Interviewer: The target is the bacterial hydrogenase maturation factor HypC: MCLAIPGKIVEFEEKNGIRIGKVDFGGVTRQVFLDFVPEARVDDFVLVHVGFAISRLDEAEAERTYRALESMGVLDEEPGGGPGPEPDPTR

The starting nanobody, numbered sequentially along its chain, is: QLQLVESGGGLVQAGGSMRLSCAASGFTFGSVIGWHRQAPGKQRELVAKIAGNGPTVDDSVKGRFTISRDNTKNTVYLQMNSLKVEDTAVYYCAAAVIPGTKTEFYWGQGTQVTVSS

Co-folded model of the target and the binder:
């Protein structure tokens, strides 16, 4: 099961036509593709799935989503190693 | 090693069609693959990109160009219809991935598309 995790955009850049945000997930940051959420800006909250922001959240929505994930006991299942929707094309 | 190999370019008359292929070995989920072009004397510009199953094309080619992906062949296609002389450029396949916490870009060597009037 792949999770969608809320985070806050702390930096934004556009490089080679790709919109990229640095997203803070409660002290852990990583870059995320923002192309599906063209209205997103620094300080916005976004829901992130498999390296992509999939929706923008206001602060109340982000908090509700976080609490829901907490109540289900799943917040520590998304760190970097989860399977994605696409096959591994190799090394 | 991650690799992008373009094919399908060449000479075509205005109004014609051409399909470019990008074999994208070593790329997996969480990637954005796309086509860029660079005309003589101009900056390289994004033409189309695809992430998961969602294509996006630049407004200048909307309705004429279509990007698609064949996951069984790890290949991304750019179908170019109703070609114009101003579409003449070197077309590059590119991929953006985030293997850890930072984005990495990979580029093919490019394929020439020449549209004659």
């Amino acid at each position: 099961m792949c999770l969608a995790i809320p985070g806050k955009i702390v930096e934004f850049e556009e490089k080679n036509g790709i919109r990229i945000g640095k997203v803070d997930f409660g002290g852990v940051t990583r870059q995320v593709f923002l192309d599906f959420v063209p209205e997103a800006r620094v300080d916005d909250f976004v829901l992130v799935h498999v390296g992509f922001a999939i929706s923008r959240l206001d602060e109340a929505e982000a908090e509700r989503t976080y609490r829901a994930l907490e109540s289900m006991g799943v917040l520590d299942e998304e760190p970097g190693g989860g399977p994605g929707p696409e096959p591994d094309p190799t090394r | 090693q991650l690799q992008l190999v373009e094919s399908g370019g060449g000479l075509v008359q205005a109004g014609g069609s051409m399909r470019l292929s990008c074999a994208a070995s070593g790329f997996t989920f969480g990637s954005v693959i796309g086509w860029h072009r660079q005309a003589p004397g101009k900056q390289r510009e994004l033409v189309a990109k695809i992430a998961g199953n969602g294509p996006t094309v630049d407004d200048s080619v909307k309705g004429r160009f279509t990007i698609s992906r064949d996951n069984t062949k790890n290949t991304v296609y750019l179908q170019m219809n109703s070609l114009k002389v101003e579409d003449t450029a070197v077309y590059y396949c590119a991929a953006a991935v985030i293997p850890g916490t930072k984005t990495e870009f990979y580029w093919g060597q490019g394929t020439q598309v020449t549209v004659s009037s």

Designer: All structures and binding effects here are computed predictions, not measurements.

Interviewer: The first candidate combines S31A, G52L and T101G. Binder S31 grazes target F52, binder G52 has no steady contact, and binder T101 rests against target R30 while hydrogen-bonding, backbone to backbone, with target Q31. What is the expected affinity change?

Designer: A decrease, so the starting design remains the current lead. No reliable bound arrangement emerges, and the loss can't be assigned to any one change.

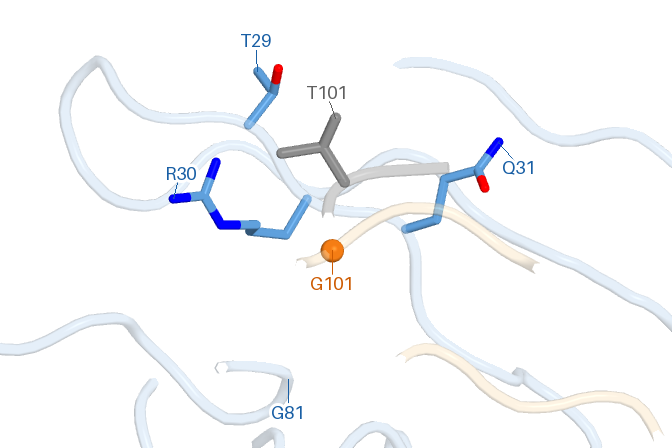
T101G is shown near target T29, R30 and Q31, with the old side chain gray, the new residue orange and the target blue. The close-ups each come from a single predicted structure, whose polar contacts are dashed; only those that persist from model to model count as bonds in the text.

Interviewer: Binder G30, in CDR1, just brushes target F33, V50 and F52. Would G30I bind any differently from the current lead?

Designer: Yes, far more weakly in the prediction, so it is dropped. The binder can't be placed with confidence. Isoleucine branches right beside the backbone and may crowd this loop.

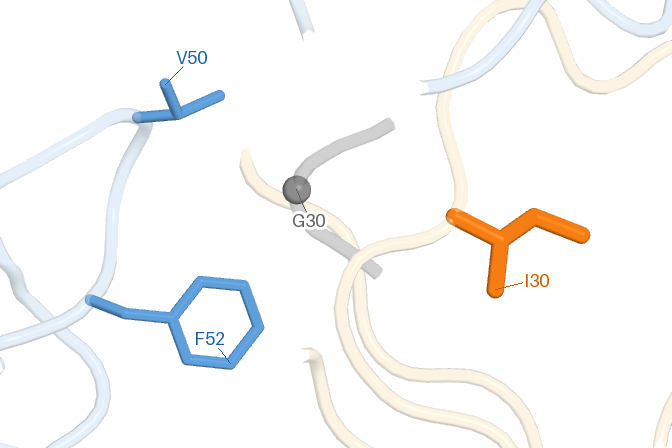
G30I is laid onto the earlier pose, beside target V50 and F52.

Interviewer: Binder T103, in CDR3, lies against target I20 and F33 and hydrogen-bonds to target Q31 through both backbone and side chain. Can T103V be regarded as beneficial?

Designer: Yes, the predicted benefit is large, and this becomes the current lead. Valine keeps the backbone bond and touches all three residues, while binder K102 replaces I98 against target Q31. Swapping a hydroxyl for a methyl preserves the shape and probably suits the nonpolar neighbors enough to outweigh the lost hydrogen bond.

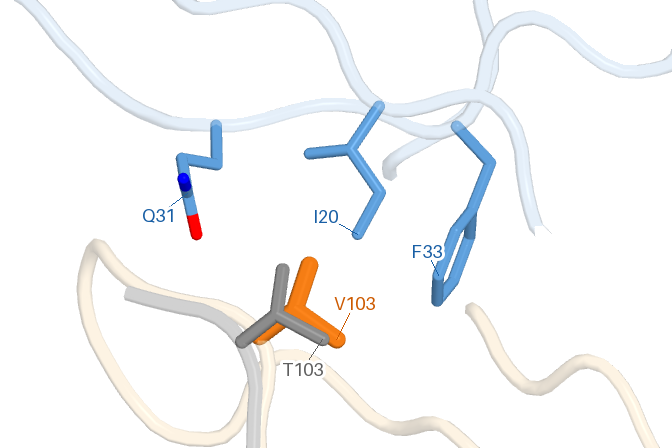
T103V is shown with target I20, Q31 and F33.

Interviewer: Binder T101 still contacts target R30 and pairs with the backbone of target Q31. Tell me whether T101G alone affects binding.

Designer: It seems to: predicted binding weakens, so threonine stays. The backbone bond survives, but the R30 contact goes, and binder I98 replaces K102 against Q31. Glycine probably sacrifices packing and loosens the loop.

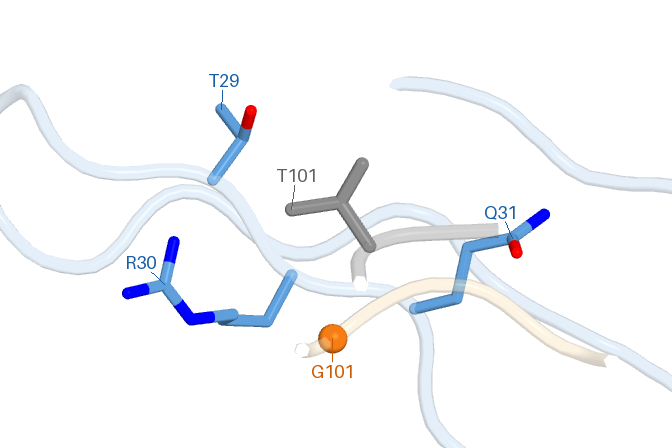
T101G is shown with target T29, R30 and Q31.

Interviewer: Binder V32 sits among target I18, F33 and F52. Does V32R make the association less stable?

Designer: Yes, much less stable as modelled, so valine stays. Arginine forms salt bridges with target D35 and E86 but leaves F52. Although CDR2 picks up contacts, binder K49 loses its own bridge to D35, and binder L46 and A51 lose target G17 and F36, respectively. A long, charged side chain in this hydrophobic patch apparently disrupts its surroundings.

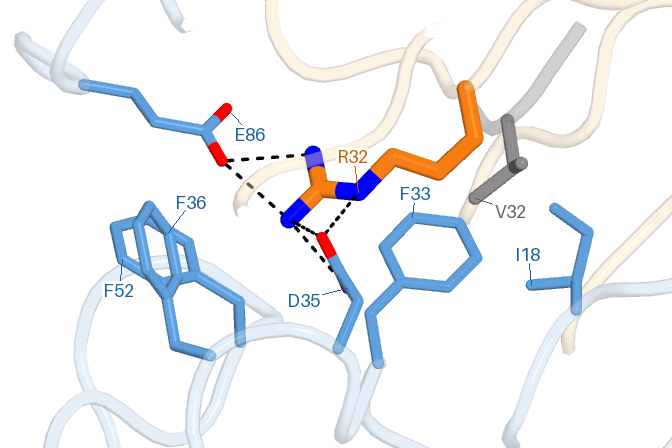
V32R is shown with target I18, F33, D35, F52 and E86.

Interviewer: Binder K49 makes that bridge to target D35 and a hydrogen bond to the backbone of target G17. Assess whether K49R damages binding.

Designer: It does; computed binding suffers, and lysine is retained. Arginine keeps the bridge and touches target I18, but the G17 bond disappears and binder V32 loses I18. Charge alone seems insufficient, with lysine's smaller tip probably fitting better.

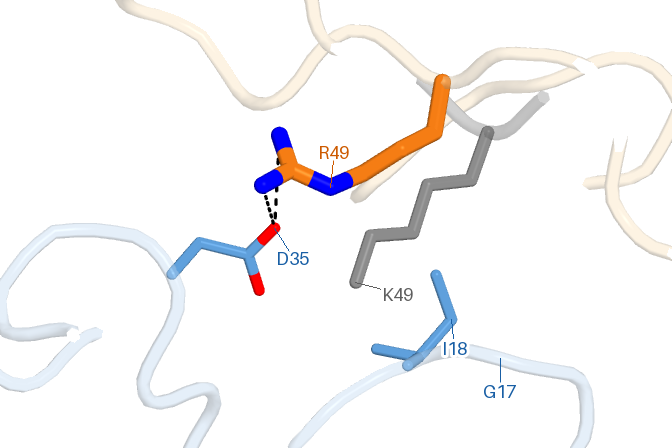
K49R is shown with target G17, I18 and D35.

Interviewer: Back to binder G30, which skims target F33, V50 and F52. What affinity change is expected for G30N?

Designer: None to speak of, so the current lead stands. Asparagine settles against target V50 for no predicted gain, suggesting that glycine isn't essential here.

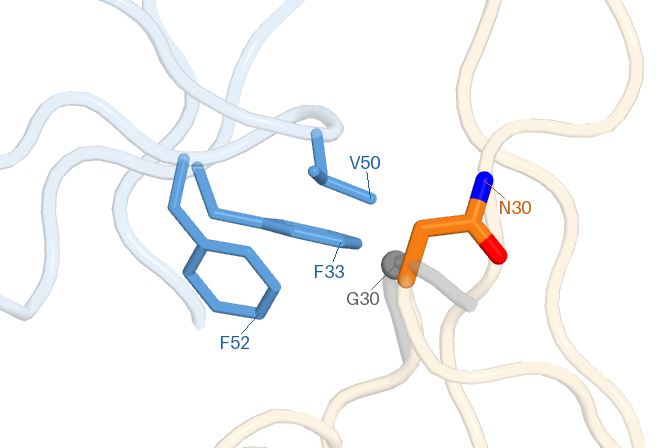
G30N is shown with target F33, V50 and F52.

Interviewer: Binder K102 leans on target Q31. Would K102E bind any differently?

Designer: No, essentially no differently in the prediction, and it isn't adopted. Glutamate also touches Q31, so this contact with a neutral residue seems indifferent to charge.

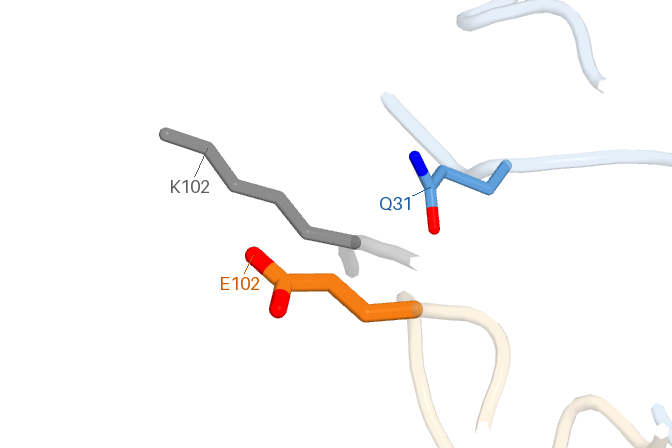
K102E is shown with target Q31.

Interviewer: Binder K49 links to target G17 and D35. Can K49L be considered beneficial?

Designer: No, it is predicted to be highly detrimental and is discarded. There is no dependable pose to inspect, but leucine's side chain can form neither the salt bridge nor the hydrogen bond, which plausibly explains the loss.

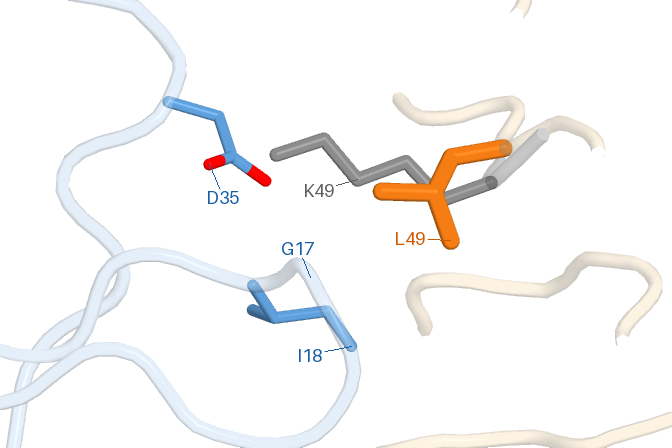
K49L is shown with target G17, I18 and D35.

Interviewer: Now take G30L, T101G and K102E together. On the target, the glycine grazes F33, V50 and F52, the threonine engages R30 and Q31, and the lysine touches Q31. Tell me whether this affects binding.

Designer: It appears to: modelled binding weakens, and none is kept. Leucine meets target V50 and F52, glycine keeps the backbone bond but loses R30, and glutamate hardly reaches Q31, which binder I98 now contacts. T101G was unfavorable alone and could account for this, leaving leucine's effect unresolved.

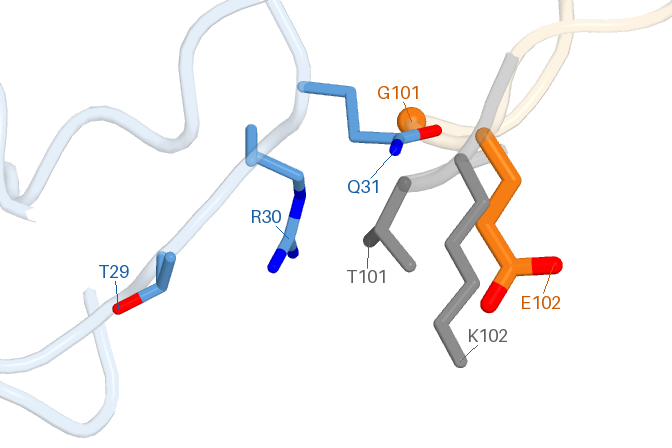
T101G and K102E are shown with target T29, R30 and Q31.

Interviewer: In CDR2, binder G52 only brushes target F36, while binder N53 and G54 have no consistent contacts. Do G52L, N53D and G54L together destabilize the association?

Designer: No, it is predicted to become more stable, and all three join T103V in the current lead. Binder L52 covers target F36 and F52, and binder L54 meets target D35 and F36. Binder D53 has no steady partner, and binder A51 loses F36. The leucines probably help by burying aromatic surface, though no change is isolated.

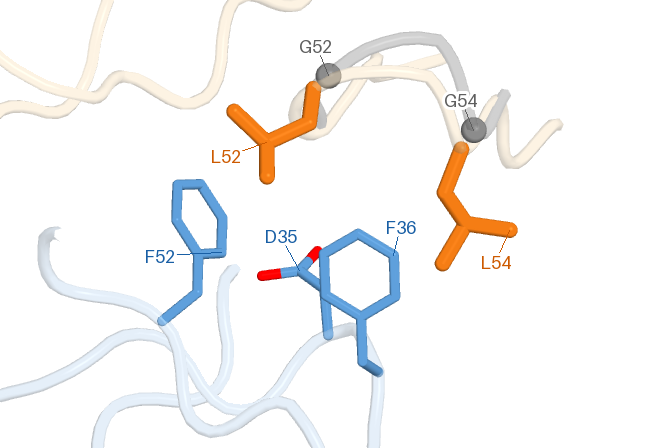
G52L and G54L are shown with target D35, F36 and F52, the earlier binder laid onto this candidate's pose.

Interviewer: Binder A96 sits against target F33. Assess whether A96L damages binding.

Designer: It does; predicted binding suffers badly, so alanine stays. No trustworthy pose results. The likely problem is too little room for leucine beside that ring.

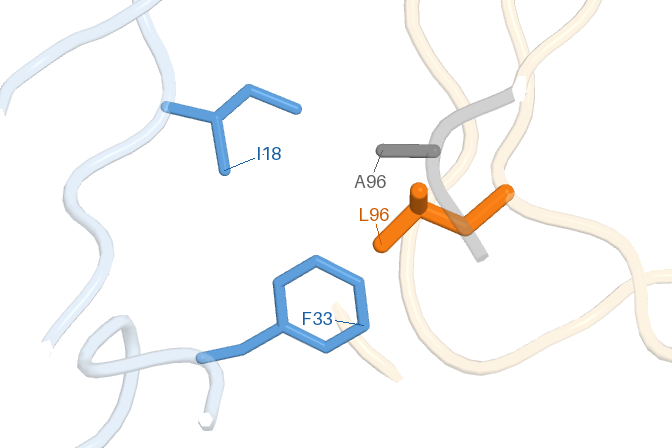
A96L is laid onto the earlier pose, beside target I18 and F33.

Interviewer: Binder I33 has no lasting contact with the target. What is the expected affinity change for I33V?

Designer: Hardly any, and isoleucine remains. Valine makes no steady contact either, so trimming one carbon probably leaves the interface undisturbed.

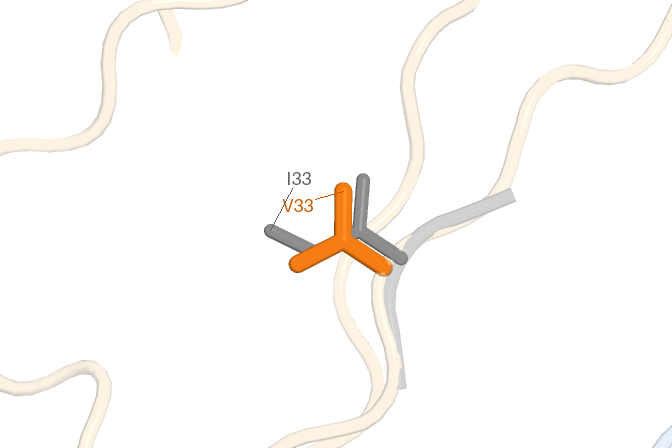
I33V is shown with no target residue near enough to draw.

Interviewer: Binder V103 nestles against target I20, Q31 and F33, with a backbone bond to Q31. Would V103Y bind any differently?

Designer: Yes, more weakly by prediction, so valine is kept. Tyrosine retains I20, F33 and the bond, but trades packing against Q31 for target K15. Binder F105 loses K15, binder W107 loses target N16, and binder I98 replaces K102 at Q31. The large ring seems to displace its neighbors.

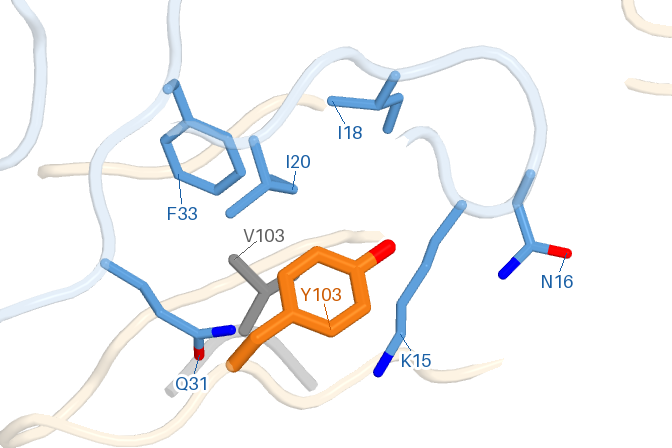
V103Y is shown with target K15, N16, I20, Q31 and F33.

Interviewer: Binder K102 still touches target Q31. With the new CDR2 in place, can K102E be regarded as beneficial?

Designer: No, it is computed to be inconsequential and is left out. Glutamate holds that contact while binder V103 stops packing against Q31. Again, charge seems to matter little here.

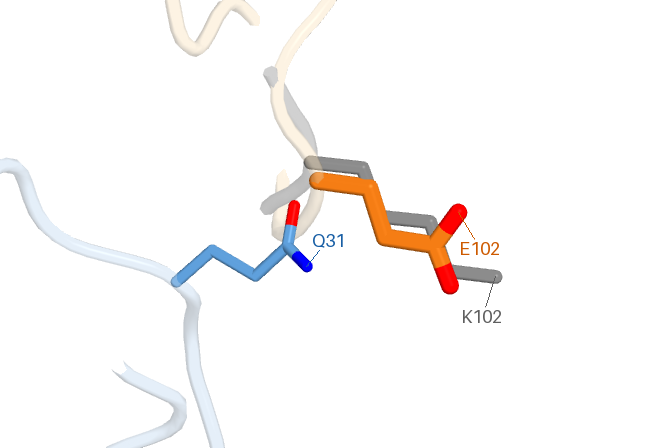
K102E is shown beside target Q31.

Interviewer: Consider S31G, E104I and F105I. Binder S31 grazes target F33 and F52, binder E104 has no steady partner, and binder F105 spans target K15, N16, I18 and I20. Tell me whether these changes affect binding.

Designer: They seem to: predicted binding weakens, and the current lead stands. Binder G31 still only grazes and I104 finds no partner, while I105 keeps just K15 and N16. Losing the ring's reach to both target isoleucines is a plausible cause, though the other changes may contribute.

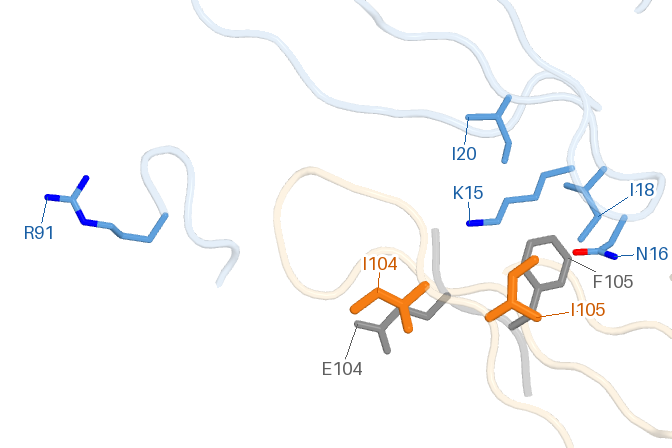
F105I and E104I are shown with target K15, N16, I18, I20 and R91.

Interviewer: Binder G30 skims target F33, V50 and F52, binder L52 covers target F36 and F52, and binder A96 meets target F33. Do G30A, L52Y and A96D make the association less stable?

Designer: Yes, far less stable as modelled, so they are set aside. The binder's placement is uncertain. Burying aspartate's charge against F33 is a reasonable suspect, but the three effects can't be separated.

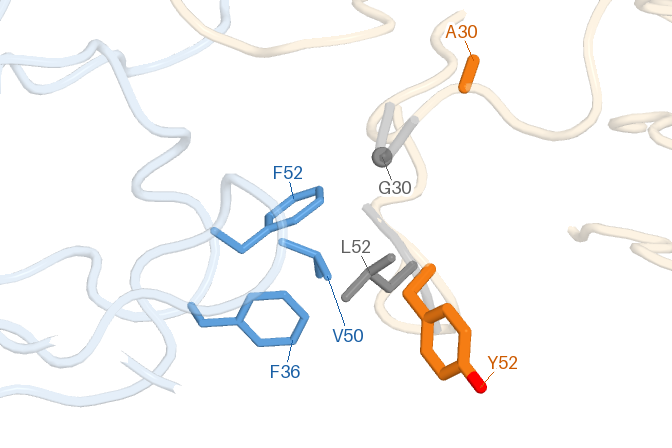
L52Y and G30A are laid onto the earlier pose, beside target F36, V50 and F52.

Interviewer: Which design comes out best overall?

Designer: The one carrying G52L, N53D, G54L and T103V. It is predicted to bind far better than the start, with moderate confidence in its interface. Its sequence is: QLQLVESGGGLVQAGGSMRLSCAASGFTFGSVIGWHRQAPGKQRELVAKIALDLPTVDDSVKGRFTISRDNTKNTVYLQMNSLKVEDTAVYYCAAAVIPGTKVEFYWGQGTQVTVSS

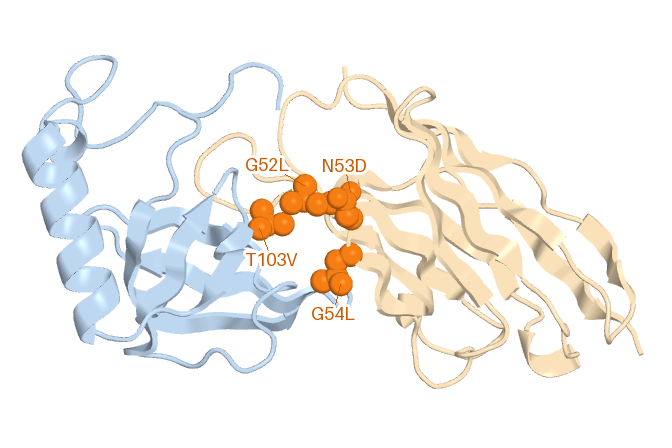
The final complex shows the target in pale blue and the binder in pale orange, with side chains that differ from the start as orange spheres.

Interviewer: What does this target want from a binder?

Designer: The predictions favor closely fitted nonpolar side chains over target I18, I20, F33, F36 and F52. On the binder, that means valine at 32 and 103 and a small alanine at 96. Leucines at 52 and 54 and phenylalanine at 105 also look favorable, though their evidence comes from combined changes.

They also favor two polar anchors: binder K49, reaching both target D35 and the G17 backbone, and binder T101, resting on target R30 while pairing with the Q31 backbone.

They disfavor extra bulk at binder 96 or 103, arginine at 32, isoleucine at 30, glycine at 101, and arginine or leucine at 49. Binder positions 33 and 102 tolerate the changes tried without gain. A new contact, even a salt bridge, has to be weighed against those it displaces.